Substitutions in a nanobody designed against a bacterial helix-turn-helix protein

The target was a bacterial DNA-binding protein of the helix-turn-helix type. The site was a mainly helical surface bordered by strand and loop residues.

Target sequence: MSQSIRRGETARLHGYAALFAALGDETRLSLVAKLSKGQPRSISQLTEGSKLSRQAVTKHLKVLENVGIVQSTYSGRENLFELDTKPFKDIREYLGFVSEQWDQALSRLKSFVDS

Starting nanobody sequence: EVQLVESGGGLVQPGGSLRLSCAASGFVFILFDMYWVRQAPGKGLEWVSEIQRLSGTPKYPDSVKGRFTISRDNAKNTLYLQMNSLRPEDTAVYYCAKGGRRRRGIFTLYRGQGTLVTVSS

Computed backbone of the complex, before any changes:
Amino acid sequence: MSQSIRRGETARLHGYAALFAALGDETRLSLVAKLSKGQPRSISQLTEGSKLSRQAVTKHLKVLENVGIVQSTYSGRENLFELDTKPFKDIREYLGFVSEQWDQALSRLKSFVDS
Amino acid sequence: EVQLVESGGGLVQPGGSLRLSCAASGFVFILFDMYWVRQAPGKGLEWVSEIQRLSGTPKYPDSVKGRFTISRDNAKNTLYLQMNSLRPEDTAVYYCAKGGRRRRGIFTLYRGQGTLVTVSS
């Protein structure tokens, strides 16, 4: 099935760039890995075993939240974080689109050589 | 900080039209599904439209399908609801809402302050 990303939409590129920028950090990738196990976690739980302060972890979680990779809900006094998998589907679709463009370029070259 | 500011509400006669706007800030707008929800006097929240992130694909319940049109301008971080053929039962406070989550069967949205729409002769 062909990729459904519409060509010529500059705003969509801004969205993808923001997603990649949010994931382009070792600490944030580590937080995503911790959350990928499927259970909501508090700041304290996400900070356990880390050399980072709670404030630093909170800042990183906000970057992920701004692009929708994590979601938070207050439960009493605690803010619980969990992963949203939808942005990863968006990234996969974008990468599939880019890969399809490369395959089409190779197909055009093959057709030229074979003719 | 996430902010959603609705505008465009008012008094309109049955059969009339209104266009609601929602100015969004504090998050990367295009990456979130956006919603309009409404609350009639003495009733719970009713979901009246959704527009998907990135693709912009809209969804509507039967109660408003064909009469309401949701749209987004991702360059201006603005969500719209065009309401046509308004009926007295459309009277409600309309809220713009940012992407929901379902947790333990509960759907939670971050929403603005709302804008009142009154449909009356």

All structures and changes in binding were computed, not measured. Residues were numbered sequentially along each chain, without an antibody numbering scheme. Each round modified the best design so far, called the reference, which was replaced only after a predicted gain.

In the starting model, the binder's CDR1 loop lay against the helices, with Val28 on target Asn66, Ile30 on target Ala11 and Arg12, and Leu31 and Phe32 around target Val67. CDR2 reached target Tyr16, Lys86 and Asp90, and CDR3 touched target Gln71.

In round 1, Gln52→Lys in CDR2 left predicted binding about the same. Neither side chain held a steady contact with the target, so the added charge had no evident partner.

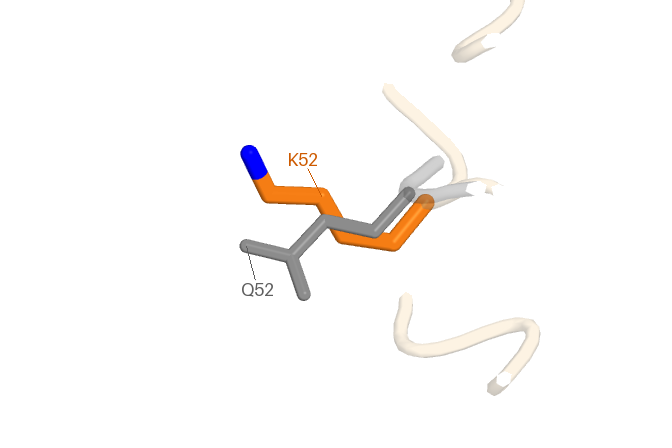
Gln52→Lys, with the old side chain gray and the new one orange; target residues, blue in close-ups, are too distant to appear here. Throughout, dashed lines are the polar contacts of just the one model drawn; the text goes by what most predictions agree on, which may be fewer bonds.

Round 2, Ile106→Val in CDR3, made no appreciable predicted difference. Neither residue engaged the target, although binder Arg53 gained packing against target Asp90.

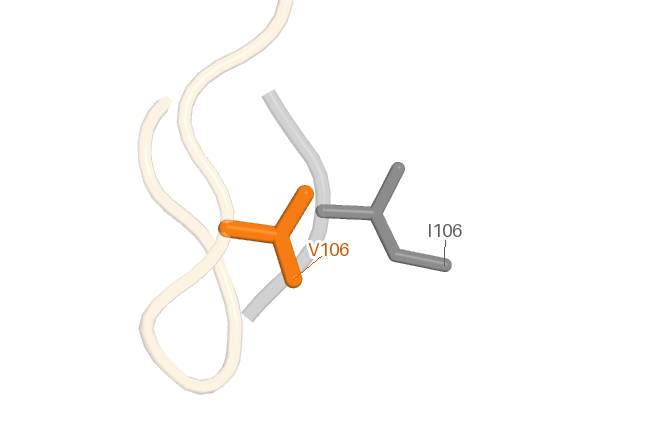
Ile106→Val, with no target residue near enough to draw.

In round 3, Leu31→Ser in CDR1 caused a large predicted loss. The leucine had covered target Gly15, Leu19 and Val67, and the variant could not be placed confidently on the target. A small polar side chain probably could not fill this hydrophobic patch.

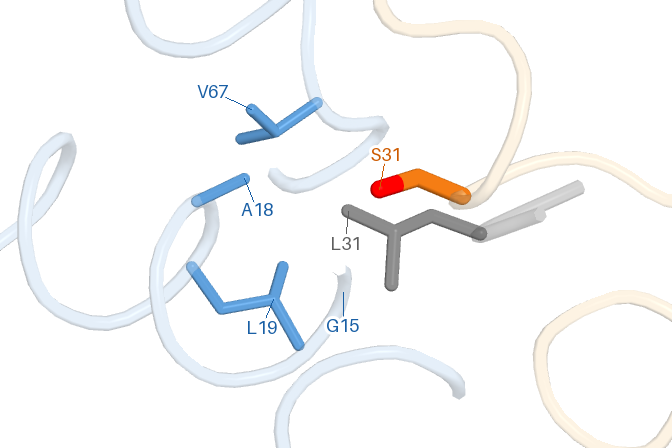
Leu31→Ser beside target Gly15, Ala18, Leu19 and Val67.

Round 4 combined Phe27→Gln, Phe32→Lys and Arg53→Glu, and the predicted loss was large. Phe27 had grazed target Asn66, Phe32 had rested on Asn66, Val67 and Gly68, and Arg53 had formed a salt bridge with target Asp90 and a hydrogen bond to the Lys86 backbone. No reliable binding arrangement emerged. Removing aromatic packing and placing an acid beside Asp90 were both plausible causes, but could not be separated.

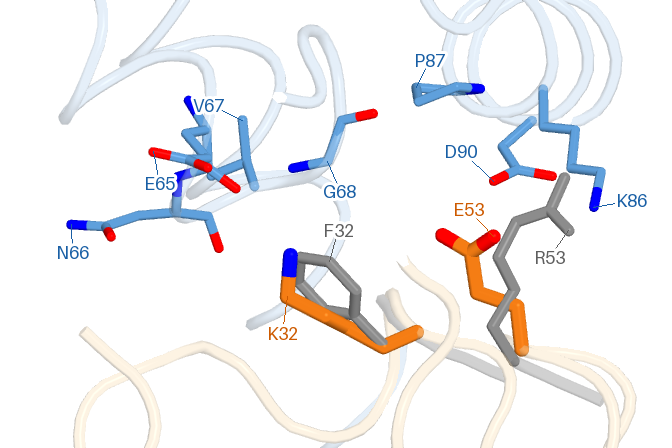
Arg53→Glu and Phe32→Lys laid onto the earlier pose, near target Asn66, Val67, Gly68, Lys86 and Asp90.

Phe107→Pro in CDR3, in round 5, was predicted to be roughly neutral. The position had no lasting target contact with either residue.

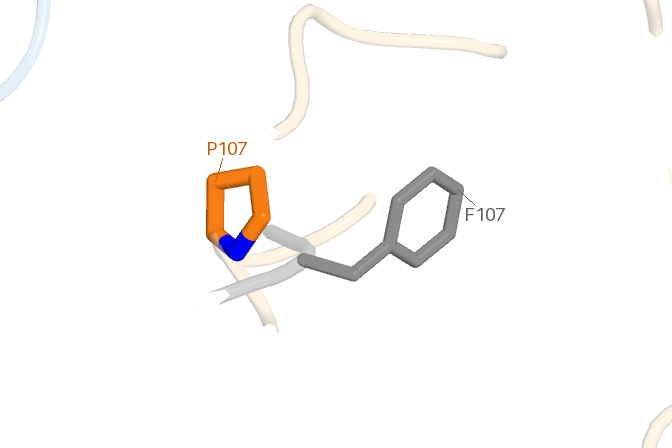
Phe107→Pro, with no target residue in range.

Round 6 combined Arg101→Ile, Arg104→Glu and Phe107→Leu in CDR3 and produced a predicted gain. Arg101 had packed only against target Gln71, whereas Ile101 packed against Gln71, Glu82 and Asp84 and made a backbone hydrogen bond to Gln71. Binder Gly100 gained a backbone hydrogen bond to target Lys86, which lost both its salt bridge with binder Asp33 and its proximity to the like charge of binder Arg53. Positions 104 and 107 made no steady contacts, which pointed toward position 101 without isolating it. All three substitutions entered the reference.

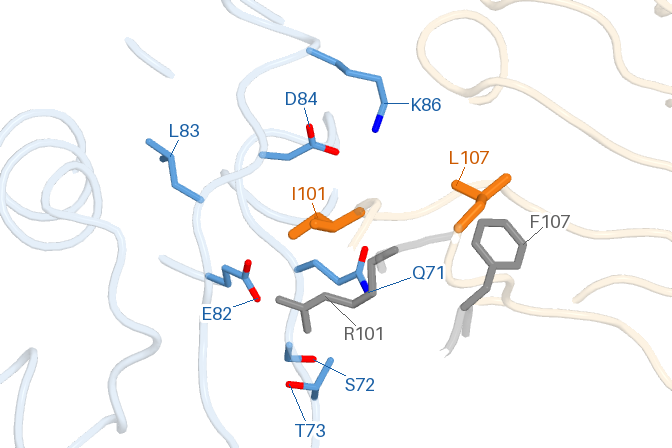
Arg101→Ile and Phe107→Leu, with target residues including Gln71, Glu82, Asp84 and Lys86.

In round 7, Arg102→Glu in CDR3 brought neither a predicted gain nor a loss. Neither charge found a steady partner on the target, and the reference kept arginine.

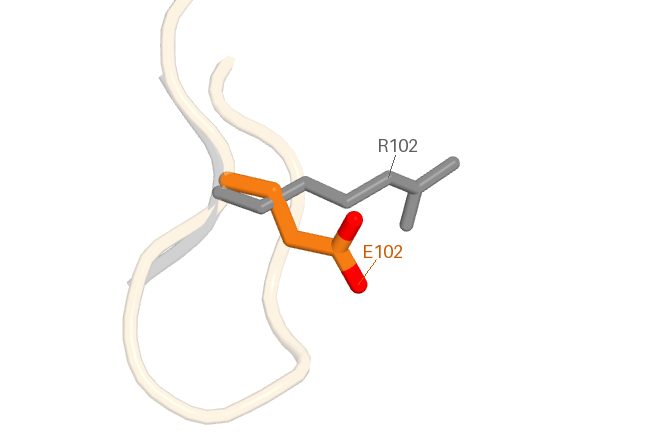
Arg102→Glu, with no target residue close enough to show.

Round 8, Phe32→Ile in CDR1, gave a predicted loss. The ring had packed against target Asn66, Val67 and Gly68, while isoleucine only brushed the last two. The shorter, branched side chain apparently lacked the reach and flat face needed to cover this stretch.

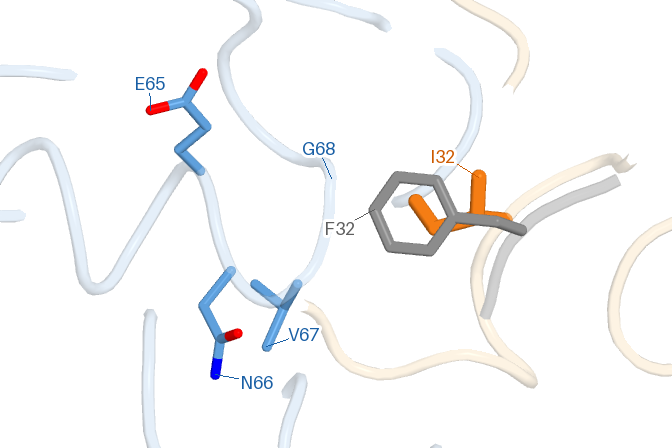
Phe32→Ile beside target Glu65, Asn66, Val67 and Gly68.

Leu31→His followed in round 9, with a large predicted loss. Leucine's fit against target Gly15, Leu19 and Val67 gave way to a complex that could not be modelled with confidence. Since histidine fared like the much smaller serine, bulk alone seemed insufficient, and the patch probably favored a nonpolar side chain.

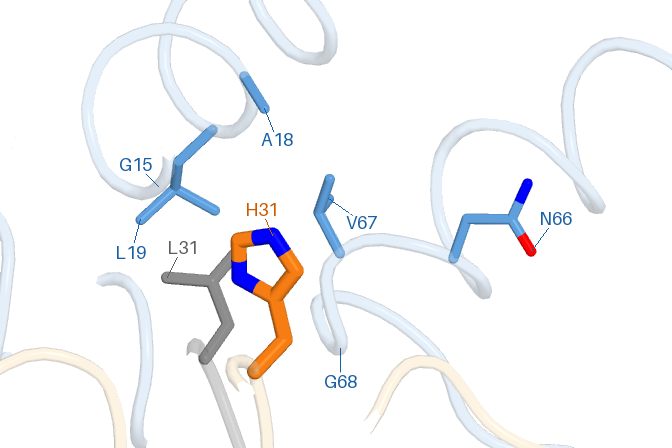
Leu31→His, with target residues including Gly15, Leu19 and Val67.

In round 10, Thr108→Lys in CDR3 left the prediction essentially unchanged. Threonine had hydrogen-bonded to target Gln71, which lysine scarcely reached, suggesting that this bond contributed little by itself.

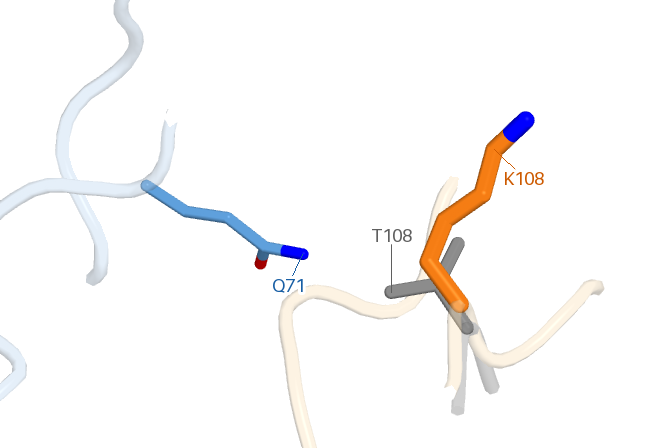
Thr108→Lys beside target Gln71.

Round 11, Leu107→Pro, yielded a predicted gain and was carried forward. Neither residue contacted the target steadily, so contacts did not explain the result. Proline may have restrained CDR3 usefully, but any such effect depended on context, since it had been neutral when replacing phenylalanine in the starting loop.

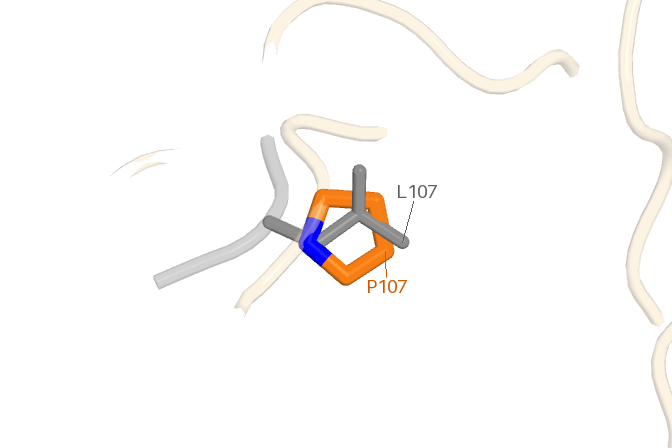
Leu107→Pro, with no target residue nearby to draw.

Round 12 joined Phe32→Trp, Leu54→Tyr and Ile101→Leu, resulting in a large predicted loss. Phe32 had covered target Asn66 to Gly68, Leu54 had lain against target Tyr16 and Asp90, and Ile101 had spanned target Gln71, Glu82 and Asp84. The variant had no dependable placement. The larger aromatic residues may have crowded the interface, although all three binding loops changed at once.

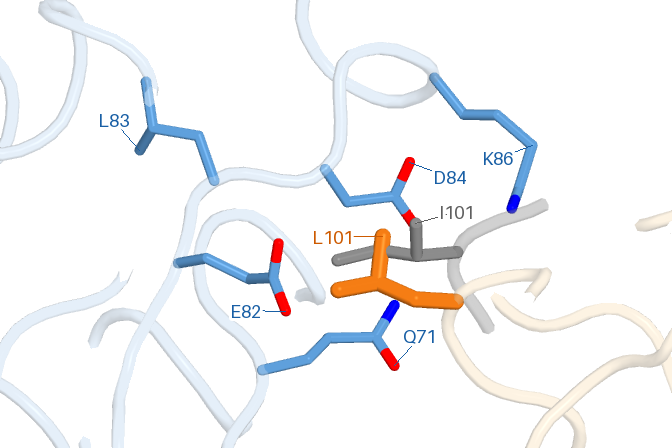
Ile101→Leu near target Gln71, Glu82, Leu83, Asp84 and Lys86.

In round 13, Phe27→Arg, Arg53→Gly and Leu54→Lys together led to a large predicted loss. In the reference, Phe27 made a backbone hydrogen bond to target Asn66, Arg53 packed against target Lys86 and paired with Asp90, and Leu54 met target Tyr16 and Asp90. The variant's position on the target was uncertain. As in round 4, the arginine that bridged to Asp90 was removed, but the accompanying substitutions could equally have been responsible.

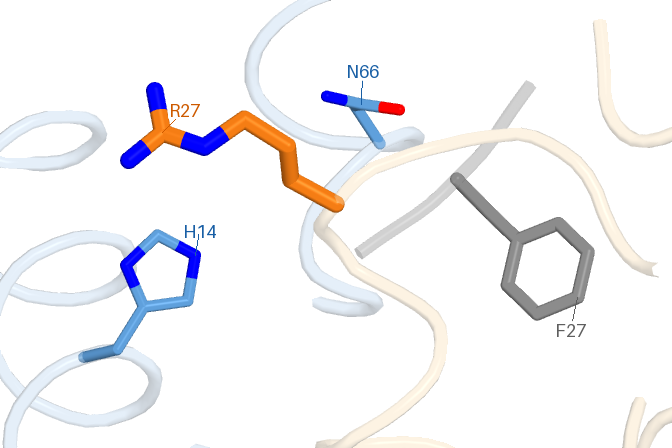
Phe27→Arg laid onto the earlier pose, beside target His14 and Asn66.

Round 14 made the single reversion Ile101→Arg, and a large predicted loss followed. Arginine kept the backbone hydrogen bond to target Gln71 and formed a salt bridge with Glu82, but no longer packed against Gln71 or Asp84. The hydrogen bonds from binder Gly100 to target Lys86 and from binder Thr108 to target Gln71 also disappeared. The charge pair evidently did not offset the poorer fit, supporting a role for isoleucine in the round 6 gain.

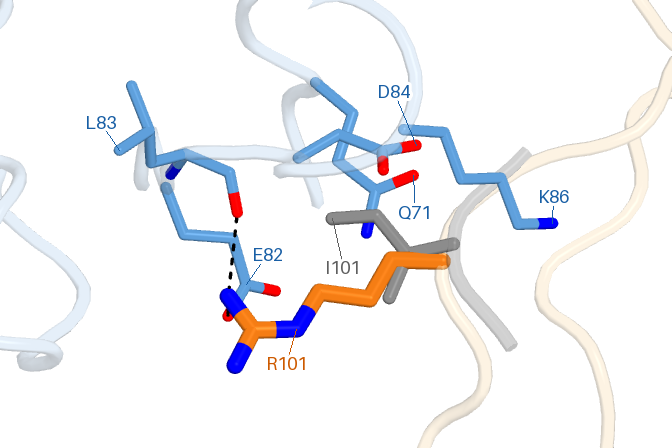
Ile101→Arg among target Gln71, Glu82, Leu83, Asp84 and Lys86.

With Ile101→His in round 15, the predicted loss was again large. Histidine packed against target Gln71 and Asp84 and made backbone hydrogen bonds to both, but lost Glu82. As with arginine, binder Gly100 and Thr108 lost their hydrogen bonds while binder Arg53 gained one to the target Lys86 backbone, suggesting that both polar replacements shifted how the loops sat.

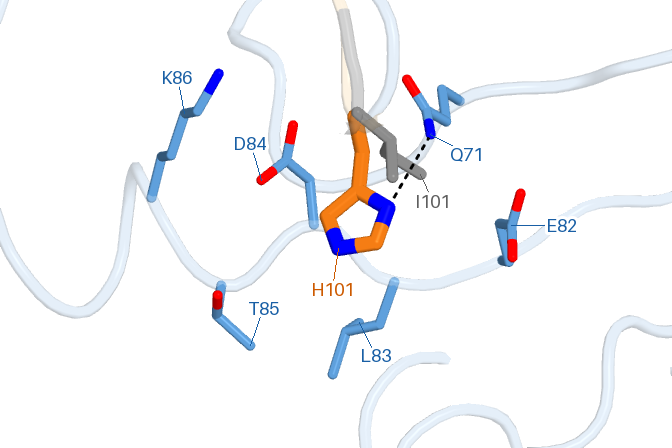
Ile101→His, with target residues including Gln71, Glu82, Asp84 and Lys86.

Round 16 took Ile101→Leu alone and gave a predicted loss, smaller than the preceding two. Leucine retained the backbone hydrogen bond to target Gln71 and the packing against Glu82 and Asp84, but stopped packing against Gln71. Because the two residues are isomers, shape probably mattered, with isoleucine's branch next to the backbone fitting better.

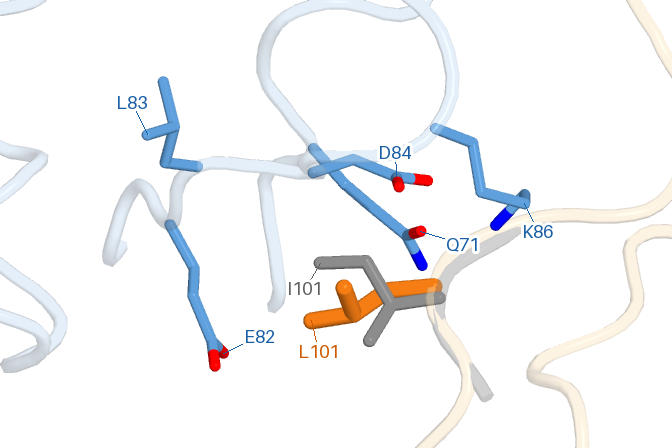
Ile101→Leu beside target Gln71, Glu82, Leu83, Asp84 and Lys86.

In round 17, Arg102→Glu produced a predicted gain and joined the reference. Arginine had made no steady contact, whereas glutamate lightly touched target Lys86, and binder Arg53 added packing against target Asp90. Attraction to the lysine was plausible, although no salt bridge appeared. The same substitution had been neutral in round 7, before Pro107 was present, so its benefit may have depended on the loop's conformation.

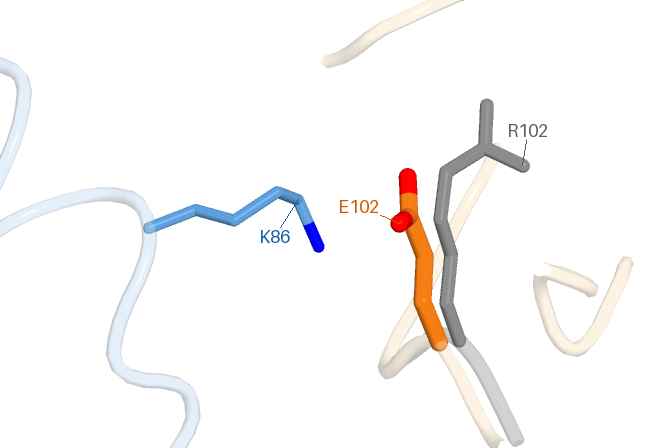
Arg102→Glu beside target Lys86.

Ile101→Pro, in round 18, incurred a large predicted loss. Proline still packed against target Gln71 and Asp84, but lost Glu82 and the backbone hydrogen bond to Gln71, and binder Thr108 also lost its bond to Gln71. Proline lacks an amide hydrogen and constrains the backbone, either of which could have disturbed pairing with the target strand.

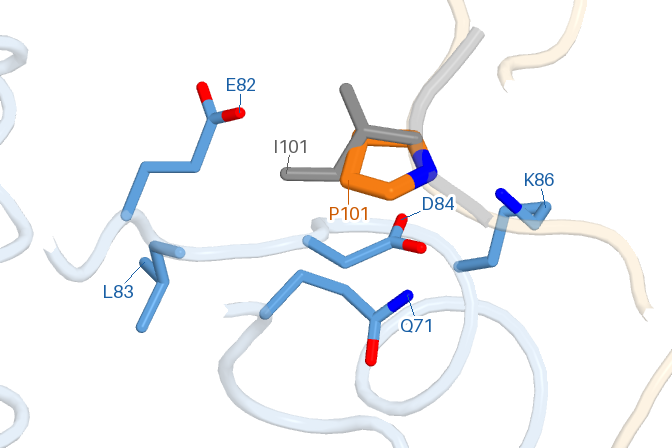
Ile101→Pro among target Gln71, Glu82, Leu83, Asp84 and Lys86.

The best design was that of round 17, which differed from the start by Arg101→Ile, Arg102→Glu, Arg104→Glu and Phe107→Pro, all in CDR3. It showed a large predicted gain over the start, and its interface was modelled with moderate confidence.

Final nanobody sequence: EVQLVESGGGLVQPGGSLRLSCAASGFVFILFDMYWVRQAPGKGLEWVSEIQRLSGTPKYPDSVKGRFTISRDNAKNTLYLQMNSLRPEDTAVYYCAKGGIEREGIPTLYRGQGTLVTVSS

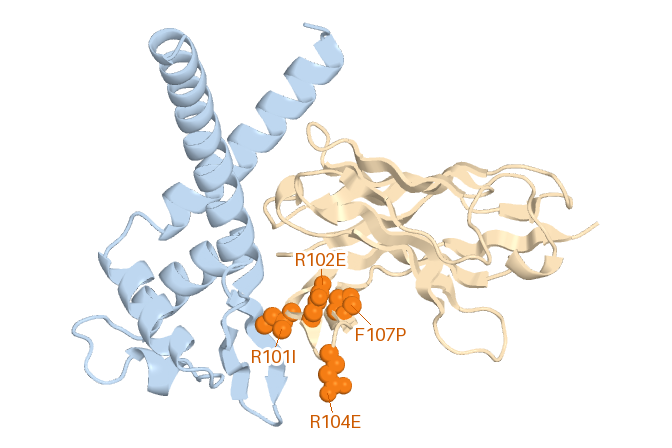
The final complex, with the target pale blue, the binder pale orange and side chains that differ from the start as orange spheres.

Overall, the predictions favored nonpolar CDR1 side chains on the helical part of the site: leucine at binder position 31 over target Gly15, Leu19 and Val67, and phenylalanine at 32 over target Asn66 to Gly68. Serine or histidine at 31 and isoleucine at 32 were disfavored. In CDR2, they supported keeping Arg53 paired with target Asp90 and Leu54 against target Tyr16, although these were changed only in combinations. Binder Val28, Ile30 and Gly100 also contacted the target, and binder Arg103 formed a salt bridge with target Glu82, but none was varied.

At the target strands, the predictions favored isoleucine at binder position 101, the only residue tried that packed against Gln71, Glu82 and Asp84 together. Despite these acidic neighbors, arginine was a choice to avoid, as were histidine, proline and, less severely, leucine. Proline at binder position 107 and glutamate at 102 were favored only once other CDR3 substitutions were in place.